A lone arginine stands at one end of this binding site, the only basic side chain on a surface rich in hydrophobic and acidic ones. It belongs to our target, a TY-Chap central domain-containing protein from Solirubrobacterales.

The target sequence, possibly one domain of that protein: MDIETSIEQVAGILVREGLAFETADDGRGYRMIFDSAAVFIGFSPWKDGTVITLSSPILQGIDEDSPGAAAALNMINGLNTNSFFTKFTFVDGALIVEYDLLADRLQADELMNALSVVATSAEVLDDELVDRIGGKPYVTLLEERESSGEDD

The starting design, a 71-residue minibinder: MKKKKNKTKLEIFYEVFKEAAEKIFEKLMKKFEDSGDDSDESFSKAVQTFRKEFEQSFPEINKEIEKKLKQ

In silico complex, binder last:
Amino acid sequence: MDIETSIEQVAGILVREGLAFETADDGRGYRMIFDSAAVFIGFSPWKDGTVITLSSPILQGIDEDSPGAAAALNMINGLNTNSFFTKFTFVDGALIVEYDLLADRLQADELMNALSVVATSAEVLDDELVDRIGGKPYVTLLEERESSGEDD
Amino acid sequence: MKKKKNKTKLEIFYEVFKEAAEKIFEKLMKKFEDSGDDSDESFSKAVQTFRKEFEQSFPEINKEIEKKLKQ
């Protein structure tokens, strides 16, 4: 299944399930908001197929030279050890949890499961990790803008 | 406003996963706090233990989701 077909398939599932989502400006990704987490759905080519990656930035804006960044890097190895479904990465000052799916024969229940696992993993960890690692959850930044009365 | 309506499939998945994850995490954070060891190593071990217990609960979570979807 090529990328364009995979993009349409995922949108078809989201619409059919009655789910709210935003489409990326280039039309090649989606964003969904859960309580304190955002989950991004991305698409990457893999020979004749497509990999669908669900990712949630648990924390963003971490100073890469800080003790918090060193703490994040050390924690990631432990989090990824013996992991079945998710992986954690630290990239460009963000701590991210990810879940990969194959587009071929994707079932709606597989997508619902992956979204839920990524969202709940990010939500449970974000407030506790921010105290030791720094940064802010993605949704917290949106809420701060709304509370401050900045632009819509 | 929300009505008495059928939950979406995602709402069923999300609520079951969230309830399980919150209960496990609250238990482990309380244990970490009660230990008196506030080191980064102790904290990282608590978070790692949360991850293990959460994933170990997935078979039971999936059984509960299946029951809810068939109602």
């Amino acid at each position: 299944m090529d990328i364009e077909t995979s993009i349409e398939q995922v949108a078809g599932i989201l619409v059919r399930e009655g789910l709210a989502f935003e489409t990326a400006d280039d039309g090649r990704g989606y964003r969904m908001i859960f309580d304190s987490a955002a989950v991004f759905i991305g698409f990457s080519p893999w020979k004749d197929g497509t990999v669908i990656t669900l990712s949630s930035p648990i924390l963003q804006g971490i100073d890469e030279d800080s003790p918090g960044a060193a703490a994040a890097l050390n924690m990631i190895n432990g989090l990824n050890t013996n992991s079945f479904f998710t992986k954690f990465t630290f990239v460009d000052g963000a701590l991210i949890v990810e879940y990969d799916l194959l587009a071929d024969r994707l079932q709606a229940d597989e997508l619902m499961n992956a979204l839920s696992v990524v969202a709940t993993s990010a939500e449970v960890l974000d407030d506790e990790l921010v105290d030791r690692i720094g940064g802010k959850p993605y949704v917290t930044l949106l809420e701060e803008r709304e509370s401050s009365g900045e632009d819509d | 406003m929300k009505k008495k309506k059928n939950k979406t499939k995602l709402e069923i998945f999300y609520e079951v996963f969230k309830e399980a994850a919150e209960k496990i995490f609250e238990k482990l954070m309380k244990k970490f706090e009660d230990s008196g060891d506030d080191s980064d190593e102790s904290f990282s071990k608590a978070v790692q233990t949360f991850r293990k217990e959460f994933e170990q609960s997935f078979p039971e979570i999936n059984k509960e989701i299946e029951k809810k979807l068939k109602q």

The binder meets the target with two helices and nearby loops. Each step makes one change to the template, the best design so far, and only improvements carry forward. Structures and outcomes are computed, not measured: stronger or weaker binding here means how a model judges each variant's predicted interface.

## Step 1: Lys52

Problem: What does asparagine in place of Lys52 do in the binder's second helix?

Solution: Predicted binding is about the same. Neither side chain makes a steady contact with the target, which probably explains why losing the charge matters so little.

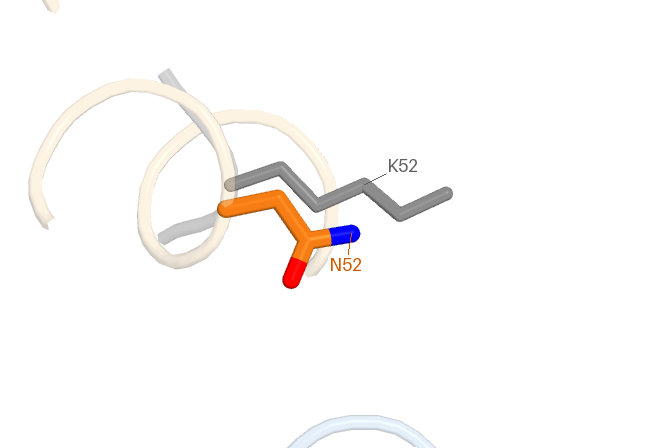
Asparagine (orange) in place of Lys52 (gray), with no target residue, blue in other close-ups, near enough to draw. Dashes in these pictures mark polar contacts in a single prediction; the description keeps to bonds found in a majority of the models.

## Step 2: Leu10

Problem: How does the first helix respond to valine in place of Leu10?

Solution: The variant underperforms badly in silico. Leucine nestles among the target's Leu19, Phe34, Met112 and Leu115. The shorter, beta-branched valine may fail to fill this hydrophobic pocket, but the model cannot place the variant reliably, so its contacts are unknown.

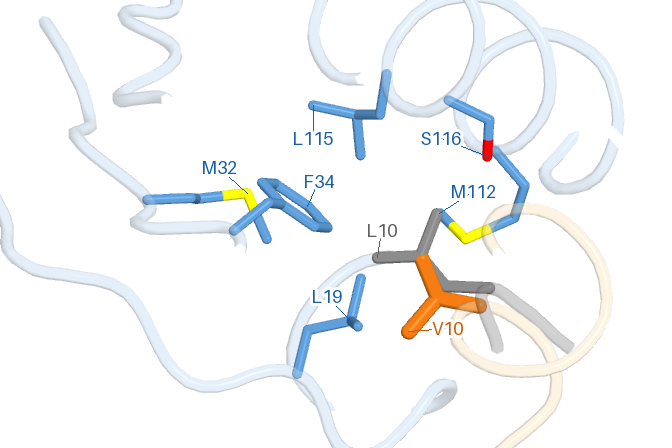
Valine in place of Leu10, amid target Leu19, Phe34, Met112 and Leu115.

## Step 3: Ser39

Problem: What about alanine in place of Ser39, in the loop between the helices?

Solution: Predicted binding is weaker. Both residues only graze target Arg132, but binder Asp38 loses its backbone hydrogen bond to that arginine. Serine may help shape the loop, and new contacts from binder Arg51 and Glu55 apparently do not compensate.

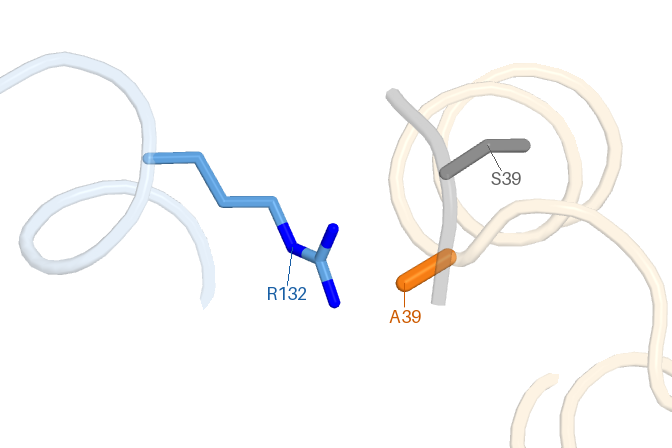
Alanine in place of Ser39, near target Arg132.

## Step 4: Lys9

Problem: Does arginine in place of Lys9 matter at the start of the first helix?

Solution: It outperforms in silico, and Arg9 joins the template. Lysine forms a salt bridge with target Asp109 and rests against Glu17 and Met112. Arginine gives up Met112 but bridges to both Glu17 and Asp109, probably because its broad guanidinium group can span the acids.

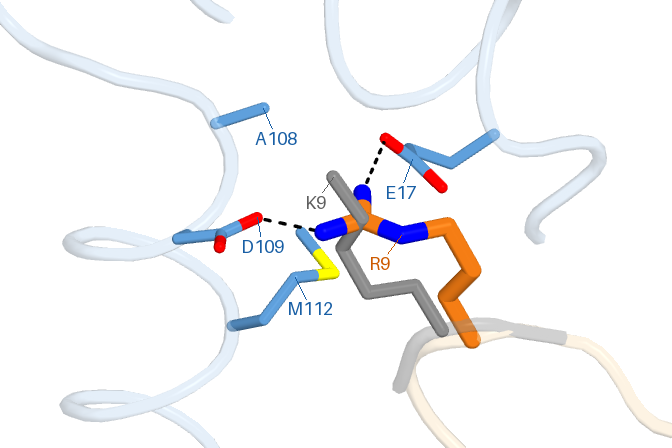
Arginine in place of Lys9, with target Glu17, Asp109 and Met112.

## Step 5: Phe50

Problem: How does arginine in place of Phe50 fare in the second helix?

Solution: Predicted binding is far weaker. The ring covers target Val124 and Leu125, whereas arginine merely brushes Glu128. Binder Phe43, Arg51 and Glu55 also lose contacts, suggesting that a charge at this hydrophobic patch unsettles the helix.

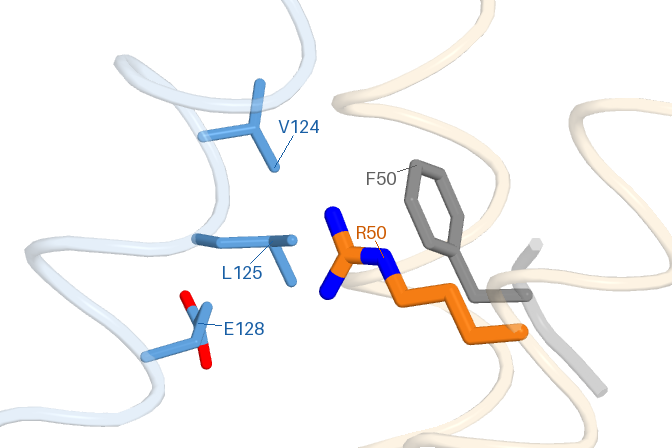
Arginine in place of Phe50, beside target Val124, Leu125 and Glu128.

## Step 6: Ser44

Problem: What comes of methionine in place of Ser44, early in the second helix?

Solution: The two designs tie in silico. Serine hardly reaches target Met75, while methionine lies against it. The pairing is chemically sensible but brings no clear gain.

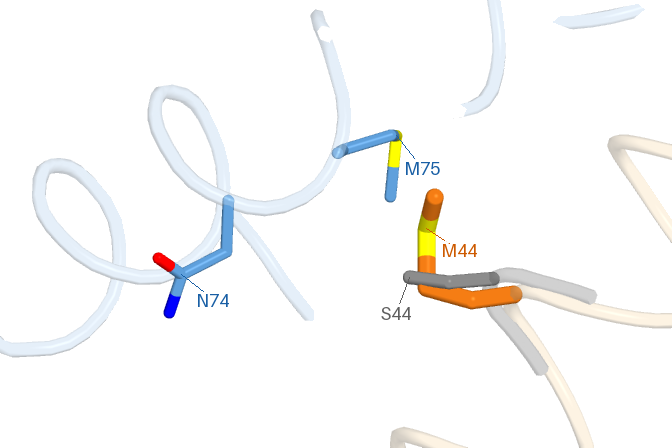
Methionine in place of Ser44, next to target Asn74 and Met75.

## Step 7: Asp38

Problem: What happens with glutamate in place of Asp38, in the connecting loop?

Solution: Predicted binding holds steady. Both residues make a backbone hydrogen bond with target Arg132, an interaction that seems indifferent to the acid's length.

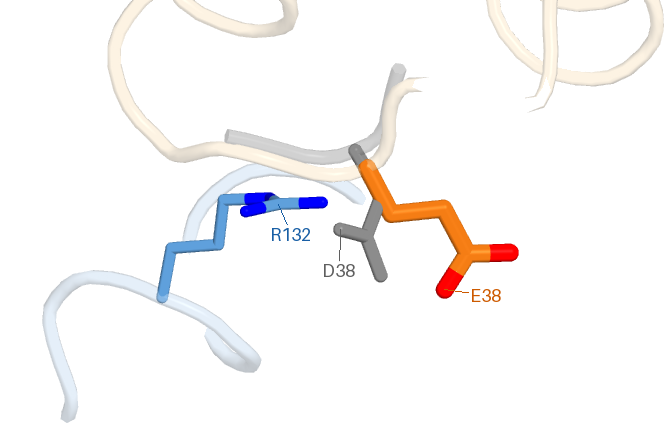
Glutamate in place of Asp38, by target Arg132.

## Step 8: Phe17

Problem: What is the effect of asparagine in place of Phe17, in the first helix?

Solution: It underperforms in silico by a wide margin. Phenylalanine lies across target Asn113, Ser116 and Val117. Asparagine hydrogen-bonds to Ser116 and touches Thr120, while binder Tyr14, Phe25 and Asp38 lose contacts. A small polar group apparently cannot replace the ring's broad surface.

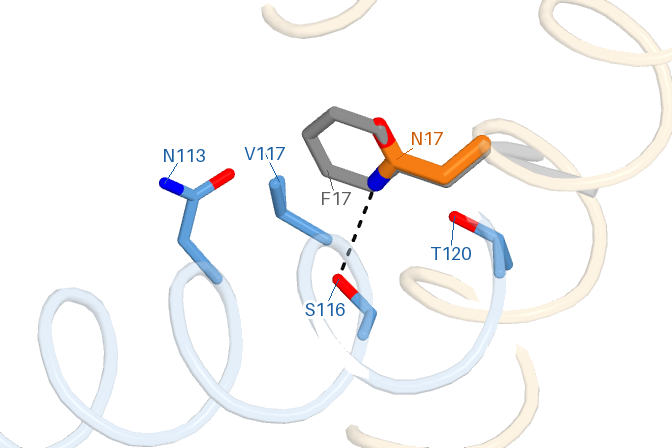
Asparagine in place of Phe17, facing target Asn113, Ser116, Val117 and Thr120.

## Step 9: Arg51

Problem: How does the second helix take methionine in place of Arg51?

Solution: Predicted binding is stronger, and the template now carries Met51 alongside Arg9. Arg51 hydrogen-bonds to target Leu79, Ser83 and Thr86. Methionine drops those bonds but stays against Leu79 and Phe88, hydrophobic neighbors that may prefer an uncharged partner. Gains nearby could also contribute: binder Lys52 reaches target Asn82, and binder Glu55 picks up target Ser83 and the Thr86 backbone.

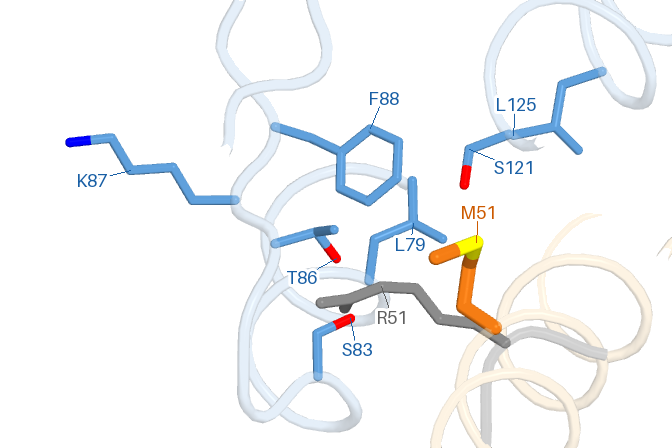
Methionine in place of Arg51, among target Leu79, Ser83, Thr86 and Phe88.

## Step 10: Tyr14

Problem: What follows from arginine in place of Tyr14, in the first helix?

Solution: The variant matches the template in silico. Tyrosine touches target Phe34, Ala119 and Thr120 and hydrogen-bonds to Asp35 and Glu123. Arginine lies along Ser116 and Ala119 and forms a salt bridge with Glu123, while binder Lys18 loses its bridge to target Asp35. Gains and losses may cancel.

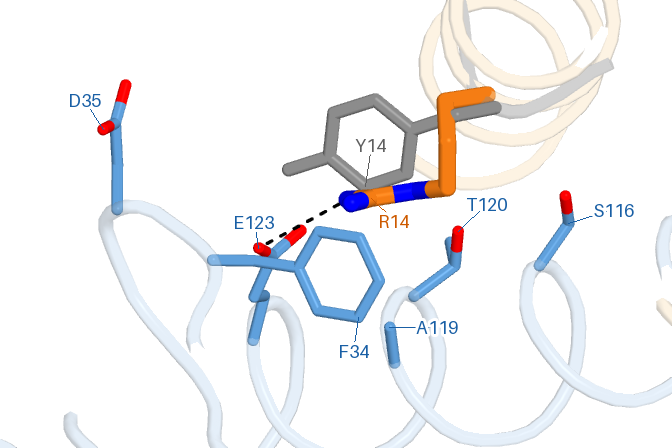
Arginine in place of Tyr14, with target Phe34, Asp35, Ala119 and Glu123.

## Step 11: Glu55

Problem: Does glutamine in place of Glu55, in the second helix, make a difference?

Solution: Predicted binding hardly moves. Glutamate hydrogen-bonds along the target loop from Phe84 to Thr86. Glutamine loses Phe85 but keeps bonds to the Phe84 backbone and to Thr86, so the charge appears dispensable.

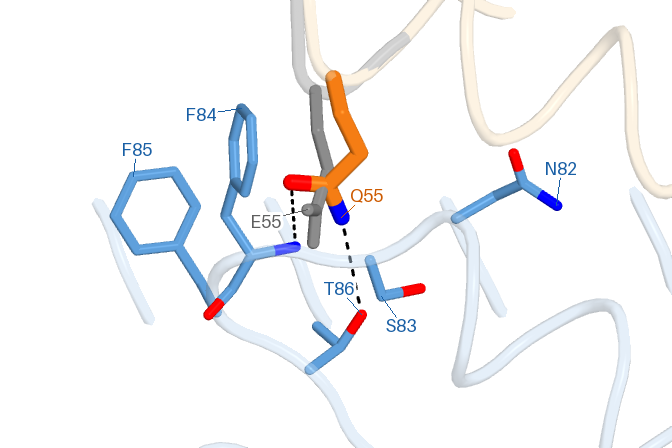
Glutamine in place of Glu55, along target Asn82 through Thr86.

## Step 12: Phe13

Problem: How does tyrosine in place of Phe13 play out in the first helix?

Solution: It comes out even in silico. Both rings rest on target Met112 and Asn113, and tyrosine turns a contact with Asp109 into a hydrogen bond. That bond may only repay the cost of taking polar groups out of water.

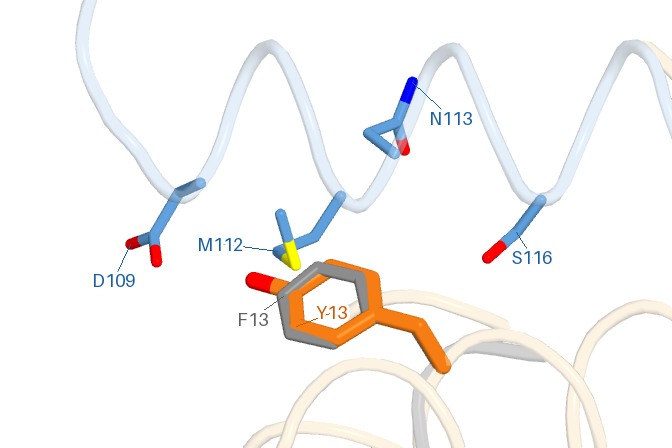
Tyrosine in place of Phe13, against target Asp109, Met112 and Asn113.

## Step 13: Val47

Problem: What does isoleucine in place of Val47 do in the second helix?

Solution: Predicted binding is essentially unchanged. Valine touches target Leu129, and isoleucine also reaches Leu125. Binder Phe25 loses its own contact with Leu125, however, so the extra carbon may simply redistribute the packing.

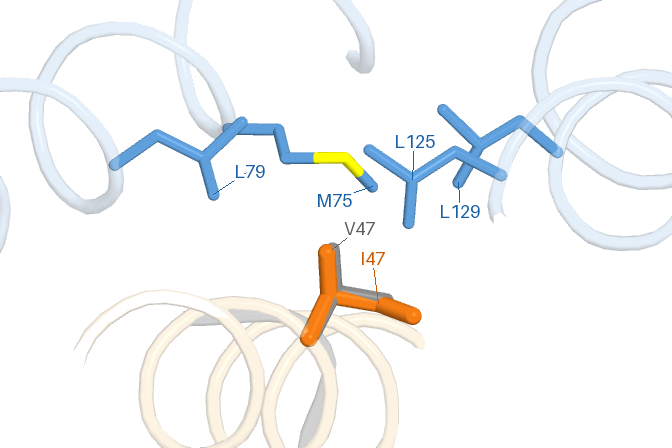
Isoleucine in place of Val47, near target Met75, Leu79, Leu125 and Leu129.

## Step 14: Gln48

Problem: And threonine in place of Gln48, one position along?

Solution: Neither design pulls ahead in silico. Both side chains sit against target Gly78 and Leu79, so glutamine's extra reach seems unnecessary.

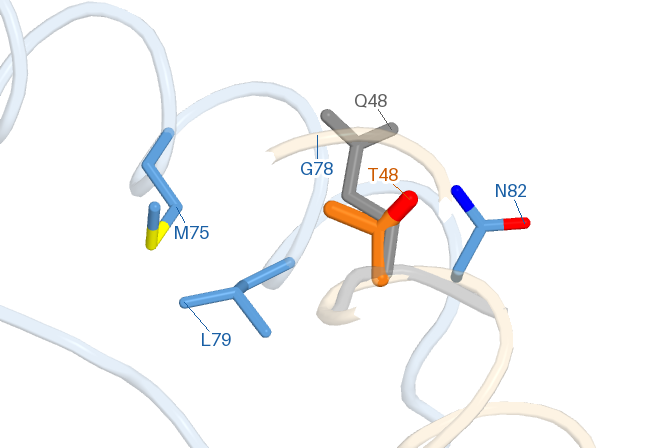
Threonine in place of Gln48, beside target Gly78, Leu79 and Asn82.

## Step 15: Asp38 again

Problem: How does the connecting loop handle glutamine in place of Asp38?

Solution: Predicted binding stays level, although glutamine loses the backbone hydrogen bond and only skims target Arg132. Losing that bond is therefore unlikely to explain step 3 by itself, and the contacts leave that result unresolved.

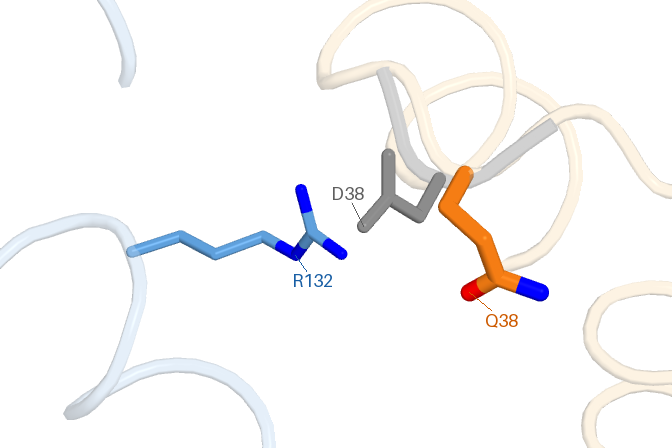
Glutamine in place of Asp38, near target Arg132.

## Step 16: Gln48 again

Problem: What happens in the second helix with alanine in place of Gln48?

Solution: It performs much like the template in silico. Alanine keeps target Gly78 and trades Leu79 for Asn82, while binder Val47 picks up the Leu79 contact, possibly making up the difference.

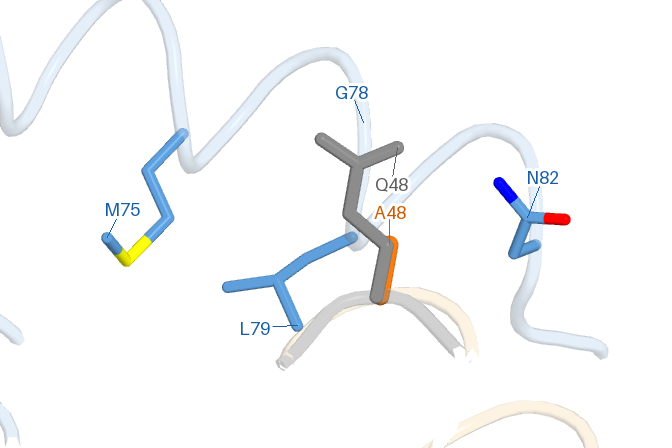
Alanine in place of Gln48, with target Gly78, Leu79 and Asn82.

## The resulting design

The best design has arginine in place of Lys9 and methionine in place of Arg51. Its predicted binding is far stronger than the starting design's, and its interface is modelled with confidence.

Its sequence: MKKKKNKTRLEIFYEVFKEAAEKIFEKLMKKFEDSGDDSDESFSKAVQTFMKEFEQSFPEINKEIEKKLKQ

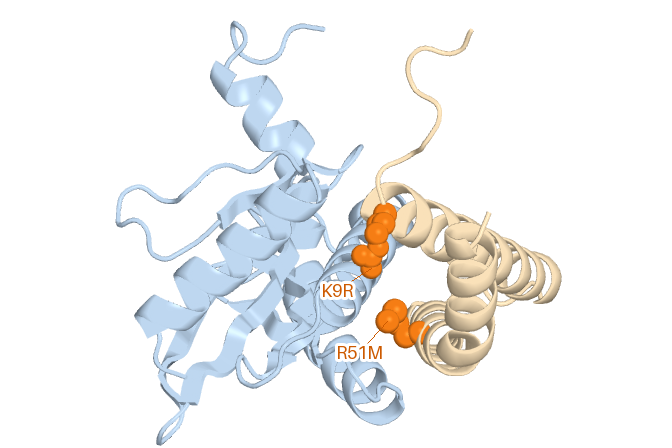
The final complex, with the target pale blue, the binder pale orange, and the binder's Arg9 and Met51 side chains as orange spheres.

## What this target wants

The predictions favor large hydrophobic side chains on both binder helices: Leu10 in the pocket around target Phe34 and Leu115, Phe17 over target Ser116 and Val117, and Phe50 on target Val124 and Leu125. Avoid shrinking these anchors or making them polar, since the substitution tried at each carries a large predicted cost. Serine is also preferred to alanine at binder position 39, for unclear reasons.

Charge is favored where it has partners. Arginine suits binder position 9, between target Glu17 and Asp109, while methionine beats arginine at binder position 51, beside target Leu79 and Phe88. Binder positions 13, 14, 38, 44, 47, 48, 52 and 55 tolerate the alternatives tried, and an added contact or hydrogen bond there is not enough to strengthen predicted binding.